Designing an antibody against a bacterial DUF4248 domain-containing protein

The target is a bacterial DUF4248 domain-containing protein: MEMRTYTKSELARLYFPMLDADLAMRKLRRWIKQNPALDEALSLCHVSKNADFYSRKQVSLIVEYFDEP

The starting antibody Fv, numbered sequentially along each chain, is: VH: EVQLQESGAELMKPGASVKISCKATGYTPTVYIDEWIKQRPGHSLEWIGEILVVFNVKYYNEKVKGKVTFTADASSNTAYMQLSSLTSEDSAVYYCARRSLDDDYWGQGTTLTVSS VL: DIELTQSPATLSVTPGDSVSLSCRASQSVSDSLHWYQQKSHESPRLLIKYADELESGIPSRFSGSGSGTDFTLSINSVETEDFGVYFCQQLFDWPETFGGGTKLDIK

The predicted pose of the binder on its target:
């Protein structure tokens, strides 16, 4: 996959293509929350938690932790 | 209180290698980013790269590709930056910085002089 | 690379003046922008993190604002200890970058 900024729904649908966008986003957030070190590392990238996107740094960390979708 | 202590000033010859250390003392969080920054006299700050220590993930500025290597020793709470094939362009002050959710700390700087 | 352009390059003021320093990014960095103060022969000192969060131990006369591409560091009633160089840093994307600095001089 290309390492760039993704919307949260975009990235979630790459990981869970069989789920609708809302369910995919909830599942990805749950995966992240179940891994506190990753959740903390994503917060160090400091993009507002209300943002609709993951930055390229955040996407890279997620892919490092969960592997490519 | 966390303090970052860098290794002392270095006088090196062209072509040599040097390893700069950055030791944290005091209480440290488990998730942090250790950054390295270069400052030549009269110039702005230049980001060399970073290591996300909990995952051992390293990011280097493309401009330093092949010159710089980061390592870390968790048992001594020390990060290292090695510079190889030194030239006069490498003469600068080198800072380590540590960023966590709660804190941002900077080392005192390591002055590197590469004599011709 | 994301370029940060700081203005003015130099600002000469009398203690008690209020000043604003500008940092403009070549593309959006969201709120991932820090402000530092550096005095001669010292390491940088973090003043403002994430555009507008005052670092612990920094006087309240310092404040930050902005998001995206336009950021401002404000110093209300400059004190003699505030003279030095001020840098902005973006942490949004690799490589991280710093502005060229604004030198705050005593008039």
């Amino acid at each position: 996959m290309e390492m760039r900024t993704y919307t949260k729904s975009e990235l979630a649908r790459l990981y869970f293509p069989m789920l609708d966008a809302d369910l995919a986003m909830r599942k990805l957030r749950r995966w992240i929350k179940q891994n506190p070190a990753l959740d903390e590392a994503l917060s160090l990238c400091h993009v507002s938690k209300n943002a609709d996107f993951y930055s390229r740094k955040q996407v890279s960390l997620i892919v490092e932790y969960f592997d490519e979708p | 209180e966390v303090q970052l202590q860098e290794s002392g000033a270095e006088l090196m010859k062209p072509g040599a290698s040097v390893k700069i250390s950055c030791k944290a003392t005091g209480y440290t969080p488990t998730v942090y980013i250790d950054e390295w920054i270069k400052q030549r006299p009269g110039h702005s700050l230049e980001w060399i790269g970073e290591i996300l220590v909990v995952f051992n993930v390293k990011y280097y500025n493309e401009k330093v590709k092949g010159k710089v290597t980061f390592t870390a020793d968790a048992s001594s709470n020390t990060a290292y930056m090695q510079l190889s094939s030194l030239t006069s362009e490498d003469s600068a002050v080198y800072y380590c910085a540590r960023r966590s959710l709660d804190d941002d700390y900077w080392g005192q700087g390591t002055t590197l002089t590469v004599s011709s | 690379d994301i370029e940060l352009t700081q203005s003015p390059a130099t600002l000469s003021v009398t203690p008690g003046d209020s000043v604003s320093l500008s940092c403009r990014a070549s593309q959006s960095v969201s709120d991932s922008l820090h402000w530092y103060q550096q005095k001669s022969h010292e390491s940088p000192r973090l003043l403002i993190k994430y555009a507008d969060e005052l670092e612990s131990g920094i006087p309240s006369r310092f404040s930050g604002s902005g998001s995206g591409t336009d950021f401002t560091l404000s110093i209300n009633s400059v004190e003699t200890e505030d003279f030095g160089v001020y840098f902005c840093q973006q942490l949004f994307d690799w490589p991280e970058t710093f502005g060229g600095g604004t030198k705050l001089d005593i008039k």

All structures and effects here come from computational prediction, and real binding may differ.

Which binds more strongly, the starting design or a mutant with heavy-chain V to A at position 54 and light-chain S to E at position 30? The starting design is predicted to win by far. Its heavy-chain V54 only grazes target A37, and its light-chain S30 grazes target F53. The mutant has no reliable modelled pose, so contacts cannot explain the loss.

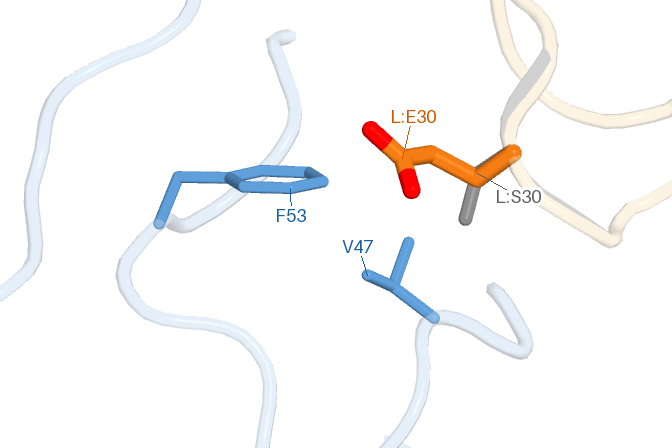
Light-chain S30E laid onto the earlier pose near target V47 and F53, with the old side chain gray, the new one orange and target residues blue. Throughout, dashed lines are the polar contacts of just the one model drawn; the discussion ignores those that don't recur across predictions.

Could light-chain S to F at position 30 boost binding? Yes, the predicted binding improves. Where serine hardly reached, this CDR-L1 phenylalanine rests against target V47 and F53, probably burying a greasy patch. The mutant becomes the parent, the design on which further mutations build.

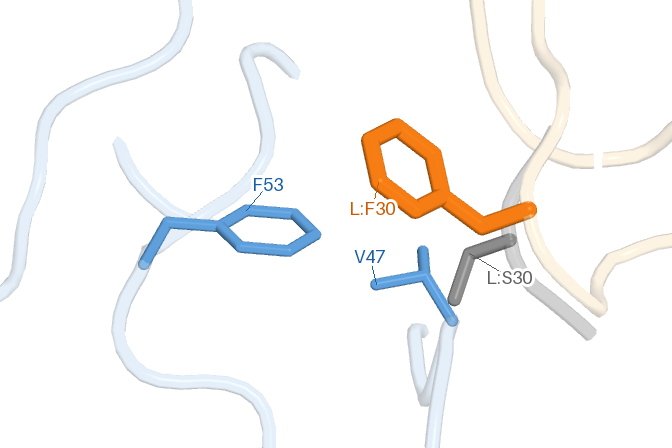
Light-chain S30F with target V47 and F53.

Would heavy-chain R to K at position 99, with light-chain Y to F at position 50, hurt binding? No real effect is expected, and the parent stays. Heavy-chain R99 lies near the like-charged target K57, whereas lysine brushes target L44. Light-chain position 50 gives up a hydrogen bond to the target L44 backbone and leans on target H46 instead, perhaps an even trade.

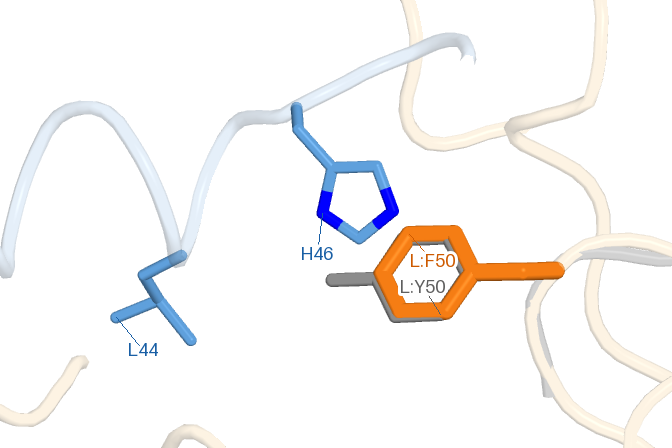
Light-chain Y50F with target L44 and H46.

How does light-chain E to D at position 96 rank against the parent? They look equivalent in the prediction, so the parent is kept. Both acids form a salt bridge from CDR-L3 to target K57, suggesting that charge matters more here than length.

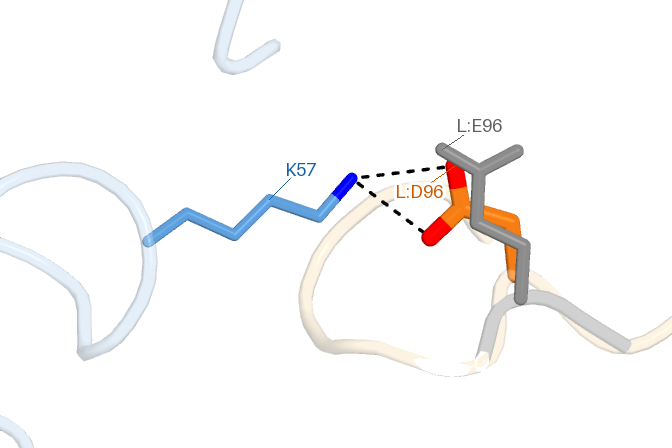
Light-chain E96D with target K57.

Could light-chain L to V at position 91 strengthen binding? No, predicted binding falls sharply. Valine keeps the backbone hydrogen bond to target K57 and adds contact with target H46, while neighbouring light-chain F92 leaves target V47 and meets T5. A short, branched side chain may unsettle CDR-L3, but the contacts hardly account for so large a drop.

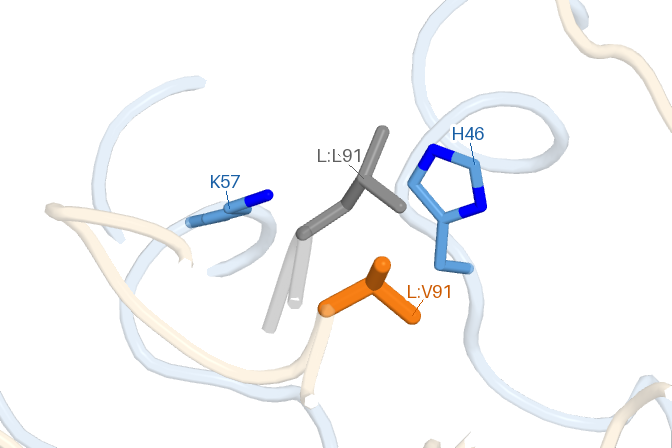
Light-chain L91V with target H46 and K57.

Would heavy-chain F to V at position 55, with light-chain D to Y at position 31, weaken binding? No, it is expected to stay level, and neither mutation is kept. In CDR-H2, valine still touches target A37 and Y65, exchanging L38 for A41. Light-chain D31 has a backbone hydrogen bond to target V47 and lies against S48, while tyrosine only skims both. Together, these changes seem tolerable.

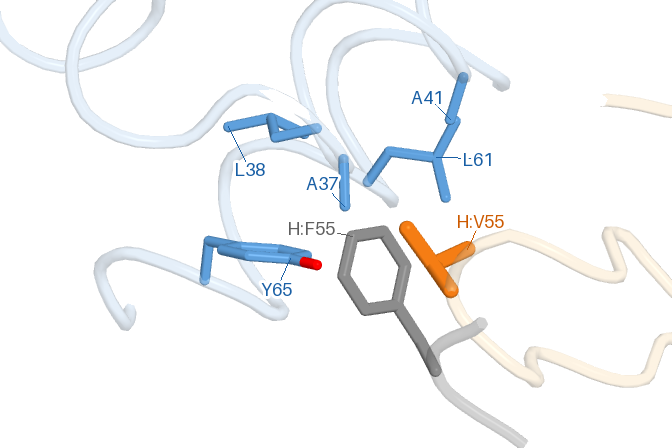
Heavy-chain F55V with target A37, L38, A41, L61 and Y65.

Which is stronger, the parent or a mutant with light-chain F to R at position 30? The parent is predicted to bind far better. Arginine keeps contact with target F53 and forms a salt bridge with target D52, but loses V47, and the heavy chain loses contacts with target L38 and E40. An exposed charge pair probably cannot replace the ring's nonpolar packing.

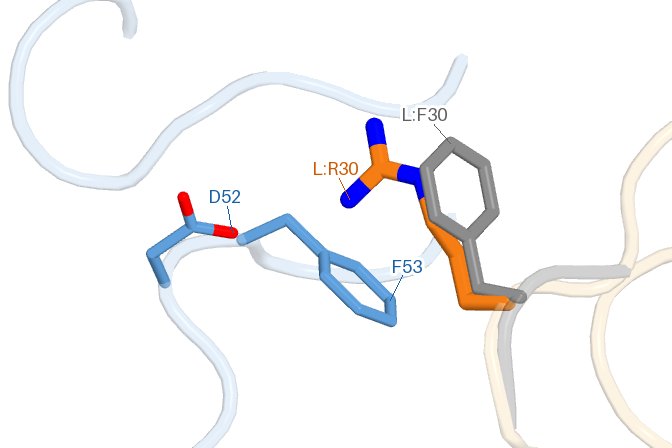
Light-chain F30R with target D52 and F53, the old binder laid onto the new pose.

Could heavy-chain Y to W at position 59, with light-chain L to K at position 91, improve binding? Yes, a gain is predicted, and this becomes the parent. The tyrosine only grazed target L61, whereas the larger tryptophan lies against target K57 and hydrogen-bonds to S60. Light-chain position 91 swaps its backbone hydrogen bond to target K57 for contact with H46. Heavy-chain E50 also gains a salt bridge to target K57. Either mutation, or both, could be responsible.

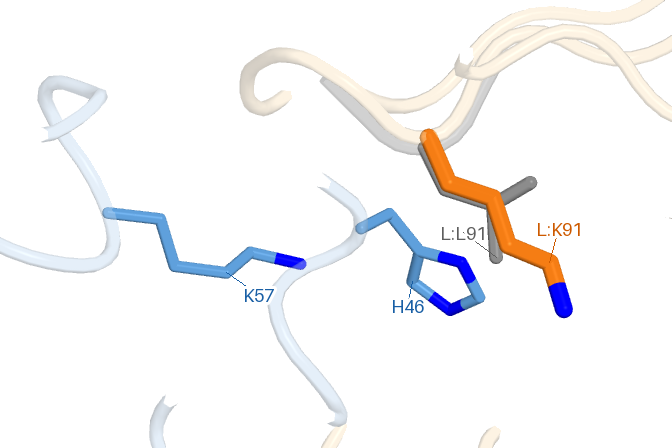
Light-chain L91K with target H46 and K57.

Would light-chain W to N at position 94 and E to W at position 96 hurt? Yes, the predicted harm is large. Light-chain W94 lies against target R56 and K57 and makes a backbone hydrogen bond to R56, while asparagine scarcely reaches either. The new tryptophan touches target K57 but cannot replace the salt bridge. Both losses plausibly loosen the hold on this basic patch.

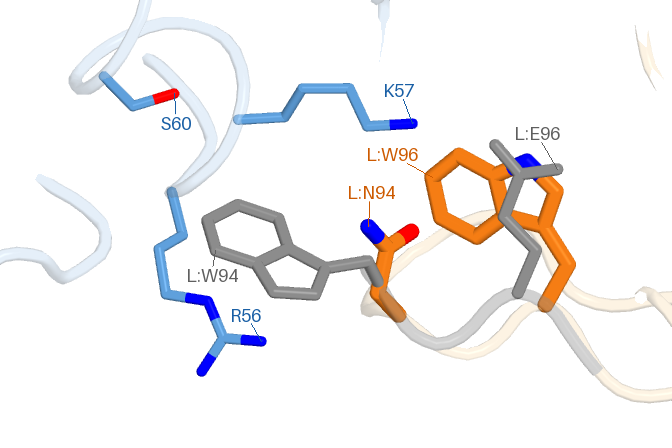
Light-chain W94N and E96W with target R56, K57 and S60.

How does the parent compare with a mutant carrying light-chain V to I at position 29 and D to E at position 31? The mutant is predicted to bind more strongly and becomes the parent. Isoleucine just reaches target V47, where valine had no stable contact. Glutamate hydrogen-bonds to target S48, which aspartate only brushed in the outgoing parent. Extra length may seat CDR-L1 better against this target loop, though the two effects cannot be separated.

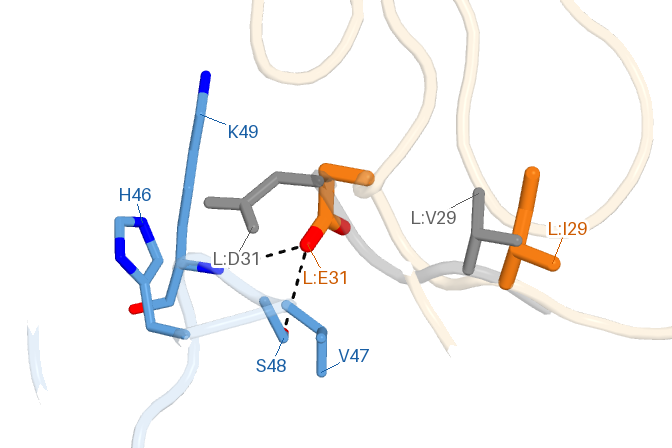
Light-chain D31E and V29I with target H46, V47, S48 and K49.

Could heavy-chain R to V at position 99 and S to V at position 100 boost binding? No, binding is expected to weaken. Arginine rests on target L44, while valine only skims L44 and H46; position 100 grazes L44 either way. Heavy-chain L101 also loses target E40 and S43, so two branched residues may shift CDR-H3 away from that helix.

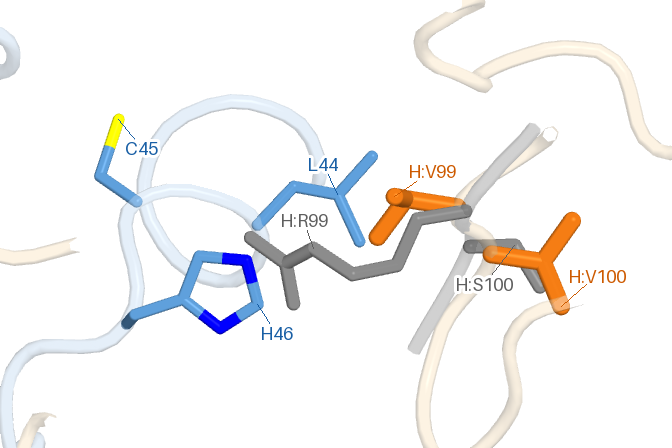
Heavy-chain R99V and S100V with target L44, C45 and H46.

Would light-chain E to K at position 96 harm binding? Yes, severely, according to the prediction. The salt bridge with target K57 gives way to two neighbouring positive charges, and heavy-chain W59 loses its hydrogen bond to target S60. Since aspartate was tolerated here, the charge reversal is the likely cause.

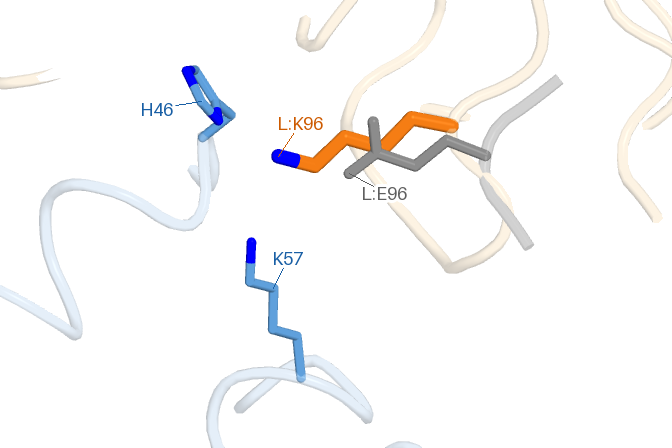
Light-chain E96K with target H46 and K57.

Which ranks higher, the parent or a mutant with light-chain S to W at position 32 and D to E at position 52? The parent has much stronger predicted binding. Tryptophan touches target V47 and S48 but lacks serine's backbone hydrogen bond to V47, and light-chain position 52 loses its salt bridge to target K49. Nearby hydrogen bonds to target H46 and S48 vanish too. The bulky ring may push this loop away, though either mutation could be costly.

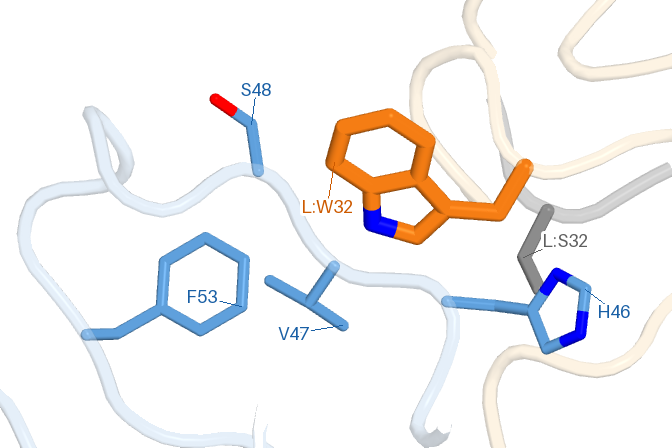
Light-chain S32W with target H46, V47, S48 and F53.

Could heavy-chain D to Y at position 104 tighten binding? No, predicted binding stays level, and the parent remains. Neither residue makes lasting contact with the target, which probably explains why so different a side chain changes so little.

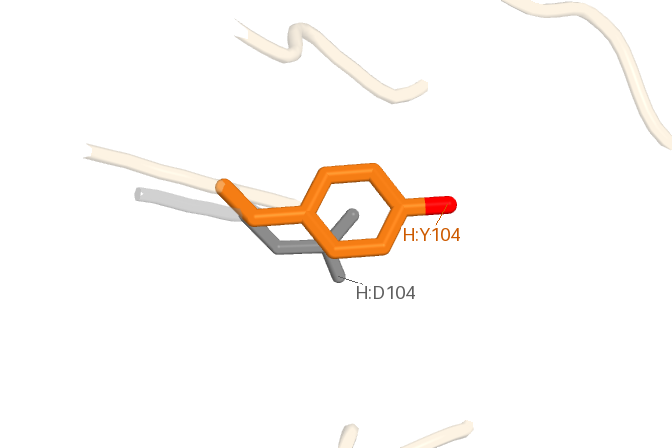
Heavy-chain D104Y, with no target residue close enough to draw.

Would heavy-chain F to V at position 55, with light-chain D to I at position 93, hurt? Yes, a steep decline is predicted. Valine keeps target Y65 but loses A37 and L38. Isoleucine gives up aspartate's packing and salt bridge with target R56, and light-chain W94 loses its backbone hydrogen bond there. The same valine was tolerated in an earlier pair, so suspicion falls on the lost acid, although that mutation is never tested alone.

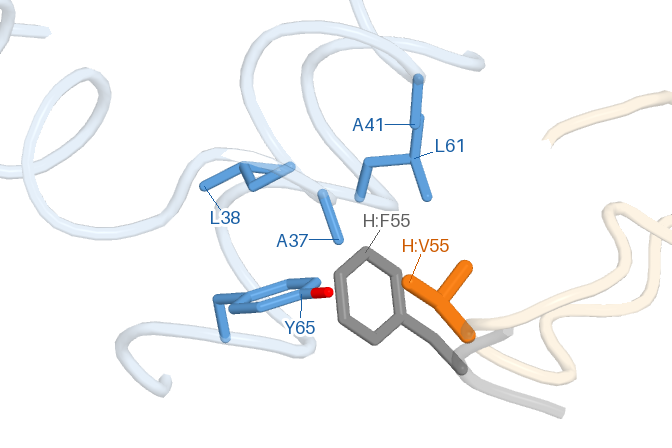
Heavy-chain F55V with target A37, L38, A41, L61 and Y65.

Which binds better, the parent or a mutant with heavy-chain I to D at position 33 and light-chain F to Y at position 30? The prediction favors the parent. Tyrosine keeps the ring's contacts with target S48 and F53, but aspartate hardly reaches target L44, which isoleucine rested on. A charge beside that nonpolar residue is the likelier, though unproven, cause.

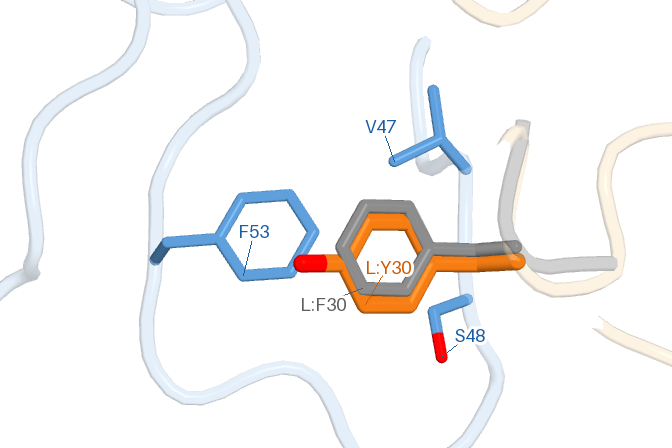
Light-chain F30Y with target V47, S48 and F53.

The best design overall carries heavy-chain W59 and light-chain I29, F30, E31 and K91. It is predicted to bind far better than the start, with a confidently modelled interface: VH: EVQLQESGAELMKPGASVKISCKATGYTPTVYIDEWIKQRPGHSLEWIGEILVVFNVKWYNEKVKGKVTFTADASSNTAYMQLSSLTSEDSAVYYCARRSLDDDYWGQGTTLTVSS VL: DIELTQSPATLSVTPGDSVSLSCRASQSIFESLHWYQQKSHESPRLLIKYADELESGIPSRFSGSGSGTDFTLSINSVETEDFGVYFCQQKFDWPETFGGGTKLDIK

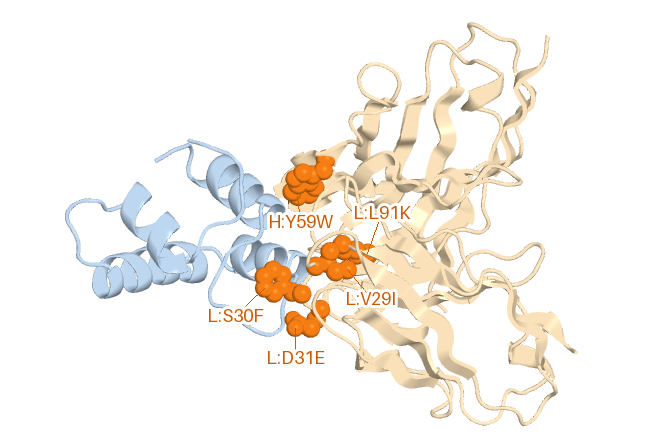
The final complex, with the target pale blue, the binder pale orange and side chains that differ from the start as orange spheres.

So what does this target want? At its basic R56 and K57, the predictions favor acids at light-chain positions 93 and 96 and heavy-chain position 50, flanked by tryptophans at light-chain 94 and heavy-chain 59. Along the target's H46 to F53 loop, they favor phenylalanine at light-chain position 30, with light-chain E31, a small S32 and Y50 supplying hydrogen bonds, and light-chain D52 and E53 pairing with target K49. The target's helical face, including A37, A41, L44, L61 and Y65, appears to suit the nonpolar heavy-chain V31, I33, L52, F55 and L101.

The predictions most clearly disfavor lysine at light-chain position 96, arginine at 30 and valine at 91. Paired mutations also caution against bulk at light-chain position 32, removing the acid at 93, shrinking the tryptophan at 94, and placing a charge or short branched residues in the heavy chain beside target L44.